# Side-chain requirements of a minibinder against a GNAT family N-acetyltransferase

Target, a GNAT family N-acetyltransferase from Micromonosporaceae: MTDTVPSYEIEQWSRLAVEARIDELAEIYAEVYSEPPYDSGELWSRSVFVDRTRRQARREGFSFLAARVGHQVVGFSFGLPFAEGSWWAGDATEPPAELRAASKFAVIELLVRKRWRRLGIGHQLMNGLLSGRTERYAILTAVPNADARRLYERWGWVQTGTAQHSPESPVLDALALLLPSAAEP

Starting binder, 63 residues: LSFDTPEGRYAIDFLEDDRVALAHSYFSEKRGKNKLLVQVVPERELLSRIASAIEWVKRKVAQ

Here is the predicted structure of the unmutated complex.
């Protein structure tokens, strides 16, 4: 019998590592999005995730972190820069002009396998993804009744409005976080 | 809450049920890269887990 402390590692992955292990990531994605409130909706399908993530991994500025326990991936996060003047597609609340104009980093995915939650993994994945960013803001969208929605506010994120990416999509909360680089002269 | 030592950077994230996530990032010369290891411990064990790092900081401040 050992006095084993729960522990995990956070590591950055290259595009090649993401591509090589995309099926493992897709398995985690599908399991997470089978839970309420997502309930395996078509928008949360494995094939949509794989196709989208392969495209996003090729884009400049793609950044990906994995949380591991041993060789097992137990969570991951990734994001992409949004150009100045860009905002969420579809029917989205117009942001304040300063936010619209600013450089932004979009957090696209942040997920943790259910059995590995409440160990701070999500927060570490978020902090690691945003650490050292030079953009003025980070932005994300979240399902209003998902557990993660309350966590983002506790982490300092502020709601700017809503976004509905297509008529078939749910209405999401749009959130932003002012990044430390914004304090530069 | 974070601080730097010769053994790397420590960060503390307070969790539910009187636990903490103690994050230790450091450069691994054997692997030639930075590593981030996070351990989840009872809050009461925090000082014992980082005692040498705390003592090092205390010595530097006192000088």
């Amino acid at each position: 019998m050992t006095d084993t402390v729960p522990s995990y590692e956070i590591e950055q992955w290259s595009r090649l590592a993401v591509e090589a292990r995309i099926d493992e990531l897709a398995e985690i994605y599908a399991e997470v999005y089978s839970e309420p409130p997502y309930d395996s909706g078509e928008l949360w399908s494995r094939s949509v995730f794989v196709d989208r993530t392969r495209r996003q991994a090729r884009r400049e500025g793609f950044s990906f972190l994995a949380a591991r326990v041993g060789h097992q991936v137990v969570g991951f996060s990734f994001g992409l820069p949004f150009a100045e003047g860009s905002w969420w597609a579809g029917d989205a609340t117009e942001p304040p002009a300063e936010l619209r104009a600013a450089s932004k980093f979009a957090v696209i995915e942040l997920l943790v396998r259910k059995r590995w939650r409440r160990l701070g993994i999500g927060h570490q994945l978020m902090n690691g993804l945003l650490s050292g960013r030079t953009e003025r803001y980070a932005i994300l969208t979240a399902v209003p009744n998902a557990d993660a929605r309350r966590l983002y506010e506790r982490w300092g994120w502020v709601q700017t409005g809503t976004a509905q990416h297509s008529p078939e999509s749910p209405v999401l909360d749009a959130l932003a976080l002012l990044l430390p680089s914004a304090a530069e002269p | 809450l974070s601080f730097d030592t010769p053994e790397g950077r420590y960060a503390i994230d307070f969790l539910e049920d009187d636990r903490v996530a103690l994050a230790h990032s450091y450069f691994s010369e054997k692997r030639g890269k930075n590593k981030l290891l996070v351990q989840v411990v009872p809050e009461r064990e925090l000082l014992s887990r980082i005692a040498s790092a705390i003592e090092w900081v205390k010595r530097k401040v006192a000088q």

The site comprised an exposed strand of the target, around Y8 to Q12, and a neighboring loop and helix, around R118 to Q124. In the starting model, binder residues L36, V38 and V40 on strand 4 formed backbone hydrogen bonds with target I10, Y8 and P6, respectively. Binder strands 2 and 3 met target R118, L119 and H123.

All structures and binding outcomes described here came from computation, and none was measured. Each step was compared with the parent sequence, meaning the best design up to that point.

## The paired strand and the adjoining sheet

Step 1 introduced K35R+L36I on binder strand 4. K35 had formed a salt bridge with target E9, and L36 had packed against target I10 while pairing with its backbone. Computationally, the binder carrying both mutations compared favorably with the starting design, and it became the parent sequence. R35 and I36 made the same contacts as their predecessors. Arginine offers more hydrogen-bond donors to a carboxylate and β-branched isoleucine suits a strand, so either may have helped.

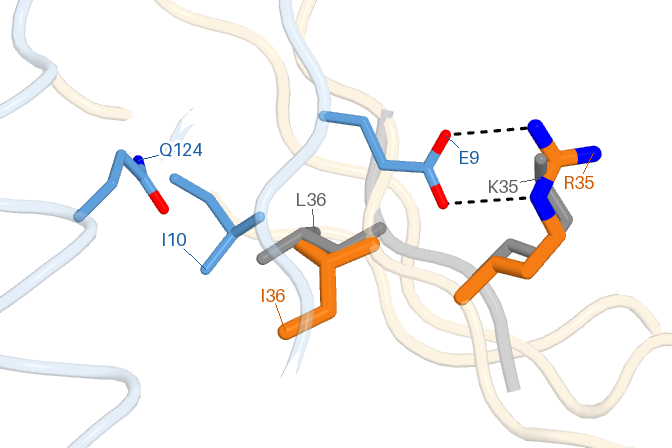
K35R+L36I near target E9, I10 and Q124, with old side chains in gray, new ones in orange and target residues in blue. Throughout, dashed lines are the polar contacts of just the one model drawn; the description keeps to bonds found in a majority of the models.

Step 2 tested R19Q+A23S on strand 3, where R19 had hydrogen-bonded to the backbone of target R118 and A23 had grazed target Q124. The prediction, in short, was worse binding, and the pair was set aside. Both contacts persisted. Binder L15 gained packing against target G120 and binder E16 a salt bridge with target R154, while binder D13 lost its hydrogen bond to target H123. These mixed changes gave no clear explanation.

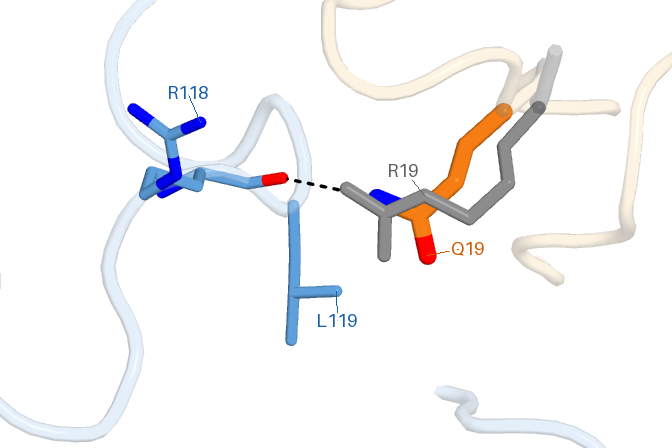
R19Q beside target R118 and L119.

Step 3 combined D13Y+R35K. D13, on strand 2, had packed against and hydrogen-bonded to target H123, while R35 had bridged to target E9. Taken together, the mutations appeared to disfavor predicted binding strongly and were rejected. Y13 lay against target H123 and Q124 and hydrogen-bonded to target N127. K35 reached target E9 and E11 but also approached the like charge of target R68. That repulsion or the bulk of tyrosine may have outweighed the added contacts.

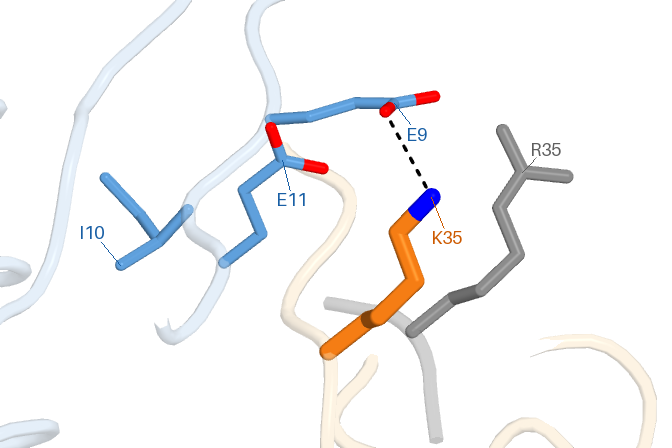
R35K beside target E9, I10 and E11.

Step 4 placed neutral amides at the same positions, D13N+R35Q, where the parent sequence contacted target H123 and E9. The resulting binder compared unfavorably in the calculations and was not kept. N13 hydrogen-bonded to target Q124 instead, and Q35 to target E11. New contacts from binder Y26 and K33 did not rescue the design, possibly because the salt bridge from position 35 was gone.

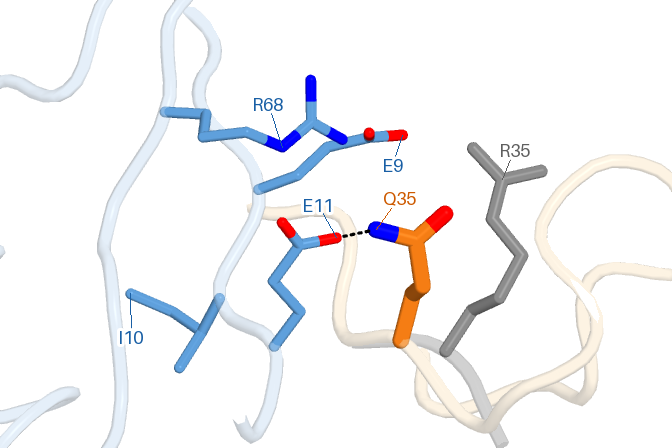
R35Q with target E9, I10, E11 and R68.

## The binder's scaffold and the edge of the paired strand

Step 5 made Y26F+A51P, on strand 3 and the helix, respectively. Neither original residue had touched the target consistently. The predicted result was better binding, and both mutations entered the parent sequence. The new residues also stayed clear of the target, but binder E16 gained a salt bridge with target R154, and binder N34 formed hydrogen bonds with target Q12, including one between backbones. An indirect adjustment of the fold may have extended the strand pairing.

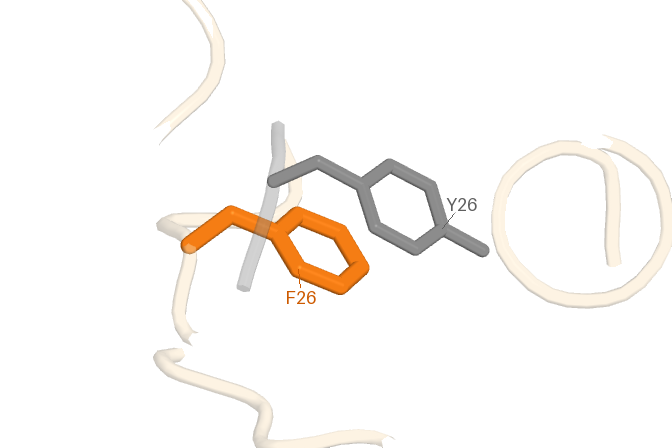
Y26F, with no target residue close enough to be drawn.

Step 6 introduced R31V+I36T. R31, in a binder loop, had formed salt bridges with target E9 and E11 while lying near target R68, and I36 had paired with and packed against target I10. Together, the mutations appeared neutral for modelled binding, so the parent sequence stood. T36, also β-branched, kept both interactions. V31 had no lasting contact, and the E16 and N34 contacts gained in step 5 disappeared. None of the lost interactions therefore seemed indispensable.

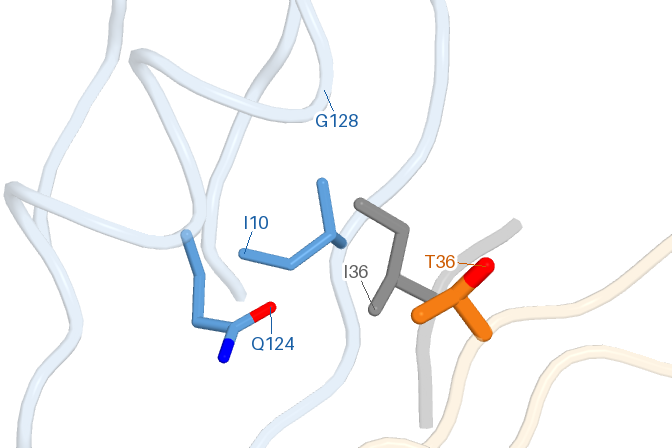
I36T with target I10, Q124 and G128.

Step 7 altered strand 4 with L37Y+Q39L. L37 had rested against target E9, and Q39 against target V5. The binder carrying this pair was computed to bind far less favorably than the parent sequence and was discarded. Y37 still touched target E9, whereas L39 shifted to target S7. Binder R31 lost both salt bridges, while binder R35 gained one with target E11 but neared target R68, and binder K60 bridged to target E9. The larger ring may have disturbed this charged cluster, although its effect could not be separated from that of Q39L.

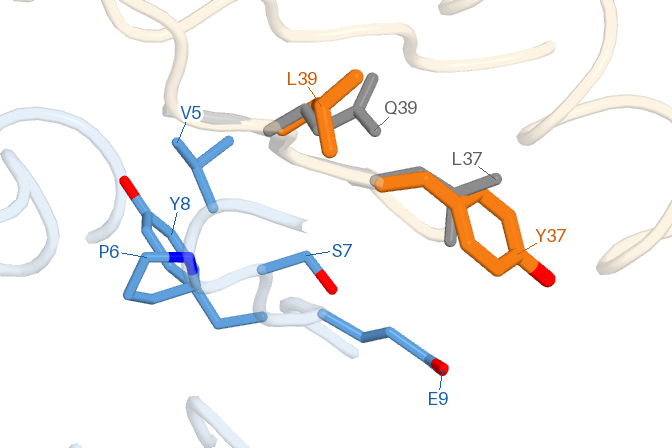
L37Y+Q39L along target V5, P6, S7, Y8 and E9.

## Charged patches and the strand's far end

Step 8 was the single mutation R31E, which reversed the charge of the residue bridging to target E9 and E11. Binding was predicted to be worse, and R31 was retained. E31 made no persistent contact, and binder R35 now lay near target R68. Since valine had been tolerated in step 6, placing an acid near two target glutamates was a likelier cause than losing the salt bridges alone.

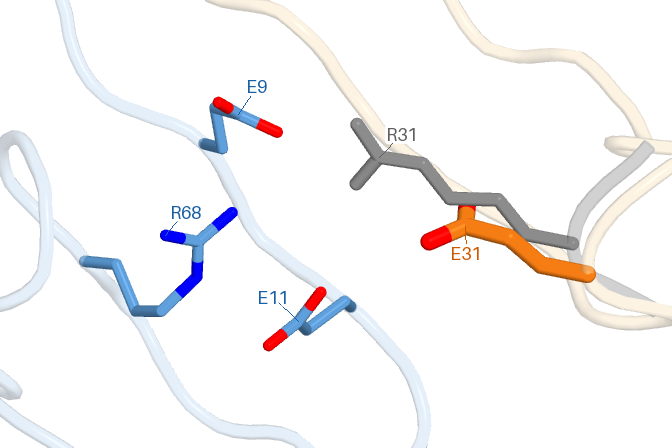
R31E with target E9, E11 and R68.

Step 9 combined E16R+R35H, replacing the salt-bridge partners of target R154 and E9, respectively. As a pair, these appeared to disfavor predicted binding by a wide margin, and neither was kept. R16 sat near target R118 and R154, H35 only packed against target E11, and binder N34 lost its bonds to target Q12. Repulsion among arginines and the loss of both salt bridges probably accounted for the decline.

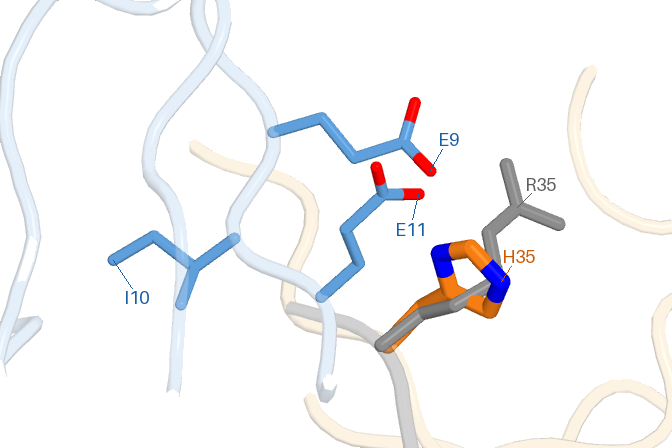
R35H beside target E9, I10 and E11.

Step 10 tested K60E in the binder helix, where K60 had only brushed target E9. Computationally, the mutant bound comparably to the parent sequence, which remained in place. E60 lay near the like charge of target E9, but this peripheral position was perhaps exposed enough for solvent to screen the repulsion.

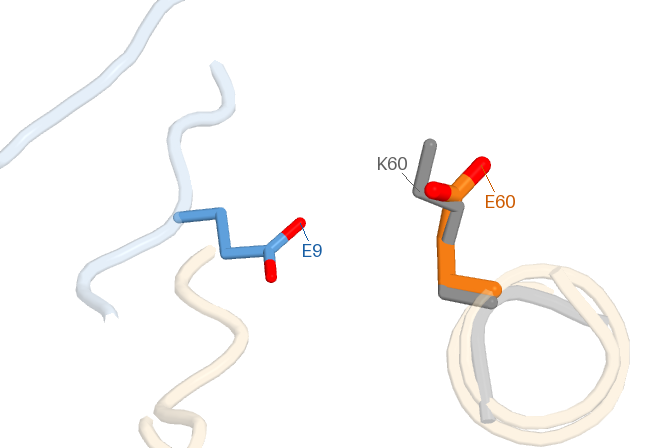
K60E near target E9.

Step 11 made V41L at the end of strand 4, where V41 had marginal contact with target V5. The calculations pointed to worse binding, and valine stayed. L41 touched target V5 just as lightly, so the contacts did not explain the result. Leucine's weaker preference for strands was one possible cause.

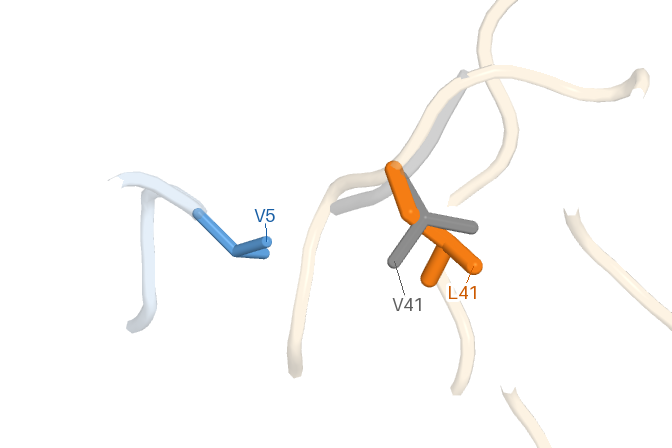
V41L beside target V5.

## The face toward target R118 to Q124 and the binder helix

Step 12 introduced E16V+A21W. E16 had bridged to target R154, and A21, on strand 3, had lightly touched target Y8, L119 and Q124. Jointly, the mutations appeared to disfavor modelled binding and were dropped. V16 lost contact with the target, W21 packed against target Q124, and binder D13 lost its bond to target H123. Binder R49 gained contacts with target D3 and V5. The missing acid or crowding by tryptophan could have been responsible.

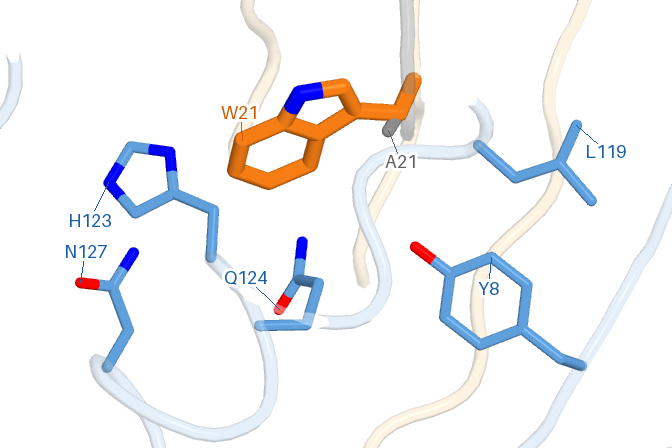
A21W among target Y8, L119, H123, Q124 and N127.

Step 13 combined L15T+R31Y. L15, on strand 2, had packed against target L119, and R31 had bridged to target E9 and E11. In the model, this binder compared unfavorably with the parent sequence and was not carried forward. T15 only skimmed target R118, L119 and G120, and Y31 had no stable contact. Reduced hydrophobic packing at position 15 was a plausible cause, though the tyrosine may have contributed.

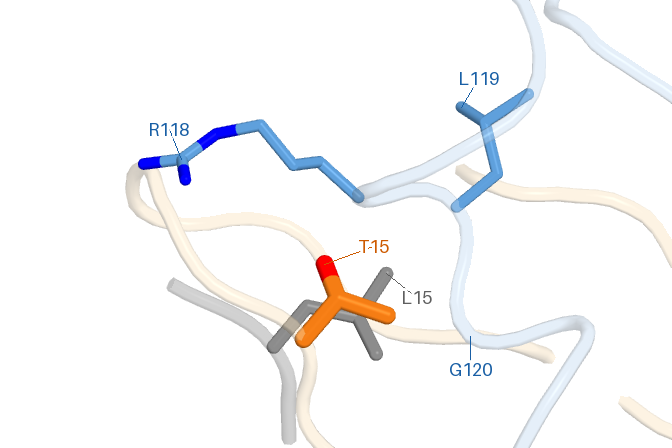
L15T with target R118, L119 and G120.

Step 14 applied R19Q+A23S to the current parent sequence, in which R19 bonded to the backbone of target R118 and A23 grazed target Q124. The prediction was better binding, and the pair was adopted. As in step 2, both contacts persisted, binder L15 gained target G120, and binder D13 lost its bond to target H123. Binder R49 also hydrogen-bonded to the backbone of target D3. The parent sequences in the two steps differed only by Y26F+A51P, so the reversal suggested dependence on that background, or else variability in the predictions.

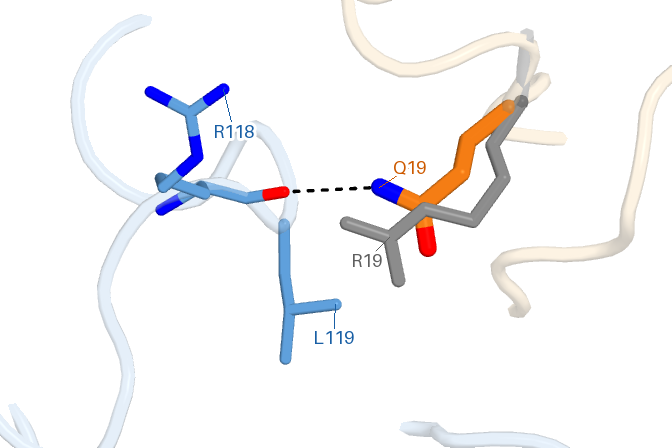
R19Q next to target R118 and L119.

Step 15 made A53F in the binder helix, at a position without sustained target contact. Taken on its own, A53F appeared to favor predicted binding, and it joined the parent sequence. F53 made no sustained contact either, leaving the gain unexplained by the interface. The ring may have improved packing within the binder.

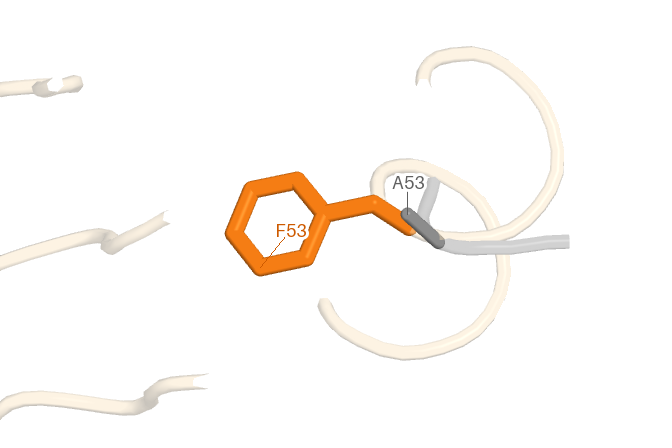
A53F, with no target residue near enough to be shown.

Step 16 tested L15V+R31N. L15 had packed against target L119 and G120, and R31 had bridged to target E9 and E11. Computed binding was comparable to that of the parent sequence, which was retained. V15 preserved both packing contacts, N31 disengaged, and binder E16 packed against target R118. Set beside the similarly sized threonine of step 13, valine suggested that hydrophobicity mattered more than length at position 15.

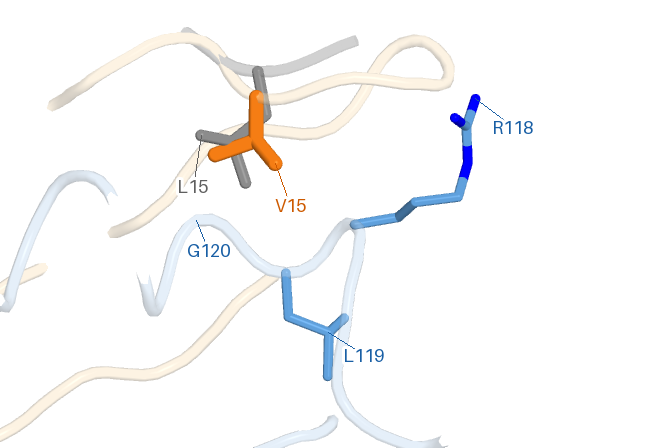
L15V with target R118, L119 and G120.

Step 17 combined D17E+W56M. D17, in a binder loop, had formed a salt bridge with target R118, and W56, in the helix, had packed against target S7. The predicted outcome was worse binding, and the pair was rejected. E17 kept the salt bridge, but M56 lost contact with the target. Binder Q39 now touched target S7, and binder K33 no longer packed against target E11. Loss of the broad tryptophan surface was a likely contributor, although it was not tested alone.

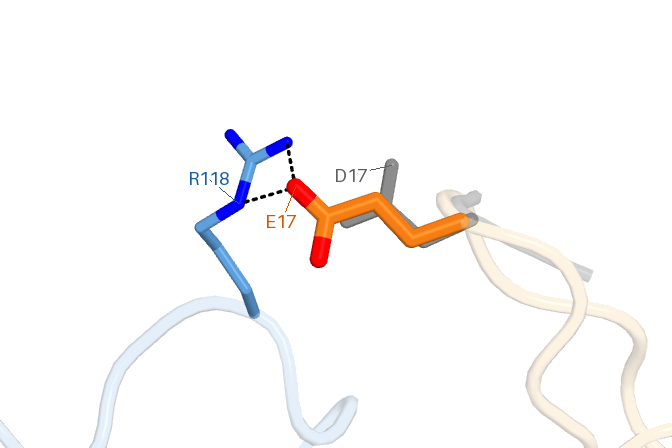
D17E beside target R118.

## The interface as a whole

The best design was the parent sequence from step 15, carrying R19Q+A23S+Y26F+K35R+L36I+A51P+A53F. It was predicted to bind far better than the starting design, with a confidently modelled interface.

Final binder: LSFDTPEGRYAIDFLEDDQVALSHSFFSEKRGKNRILVQVVPERELLSRIPSFIEWVKRKVAQ

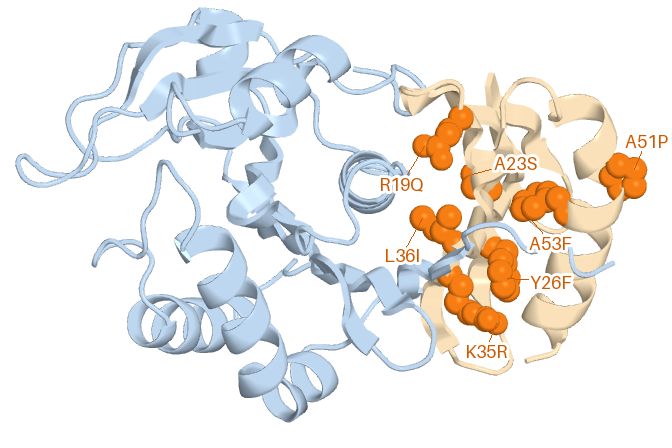
The final complex, with the target in pale blue, the binder in pale orange and side chains that differ from the start as orange spheres.

The predictions favored a binder that paired with the target's exposed strand, with binder N34, I36, V38 and V40 bonding to the backbone of target Q12, I10, Y8 and P6. Along this strand, β-branched residues suited positions 36 and 41. Arginine at 35, facing target E9, was present in every improved design, and L37, Q39 and helix residue W56 were best left in place, although each of these was changed only within a pair.

Beside the strand, the predictions favored a hydrophobic residue at binder position 15 against target L119 and G120, acids at 16 and 17 toward target R118 and R154, and a hydrogen-bond donor at 19 for the backbone of target R118. Position 31 tolerated valine or asparagine in paired mutations, and position 60 tolerated charge reversal. Scaffold positions 26, 51 and 53 were changed in favorable steps without themselves touching the target.

The predictions argued most directly against an acid at binder position 31 and leucine at 41. With less certainty, because the mutations came in pairs, they also argued against a positive charge at 16, a polar residue at 15, and large aromatic rings at 13, 21 or 37.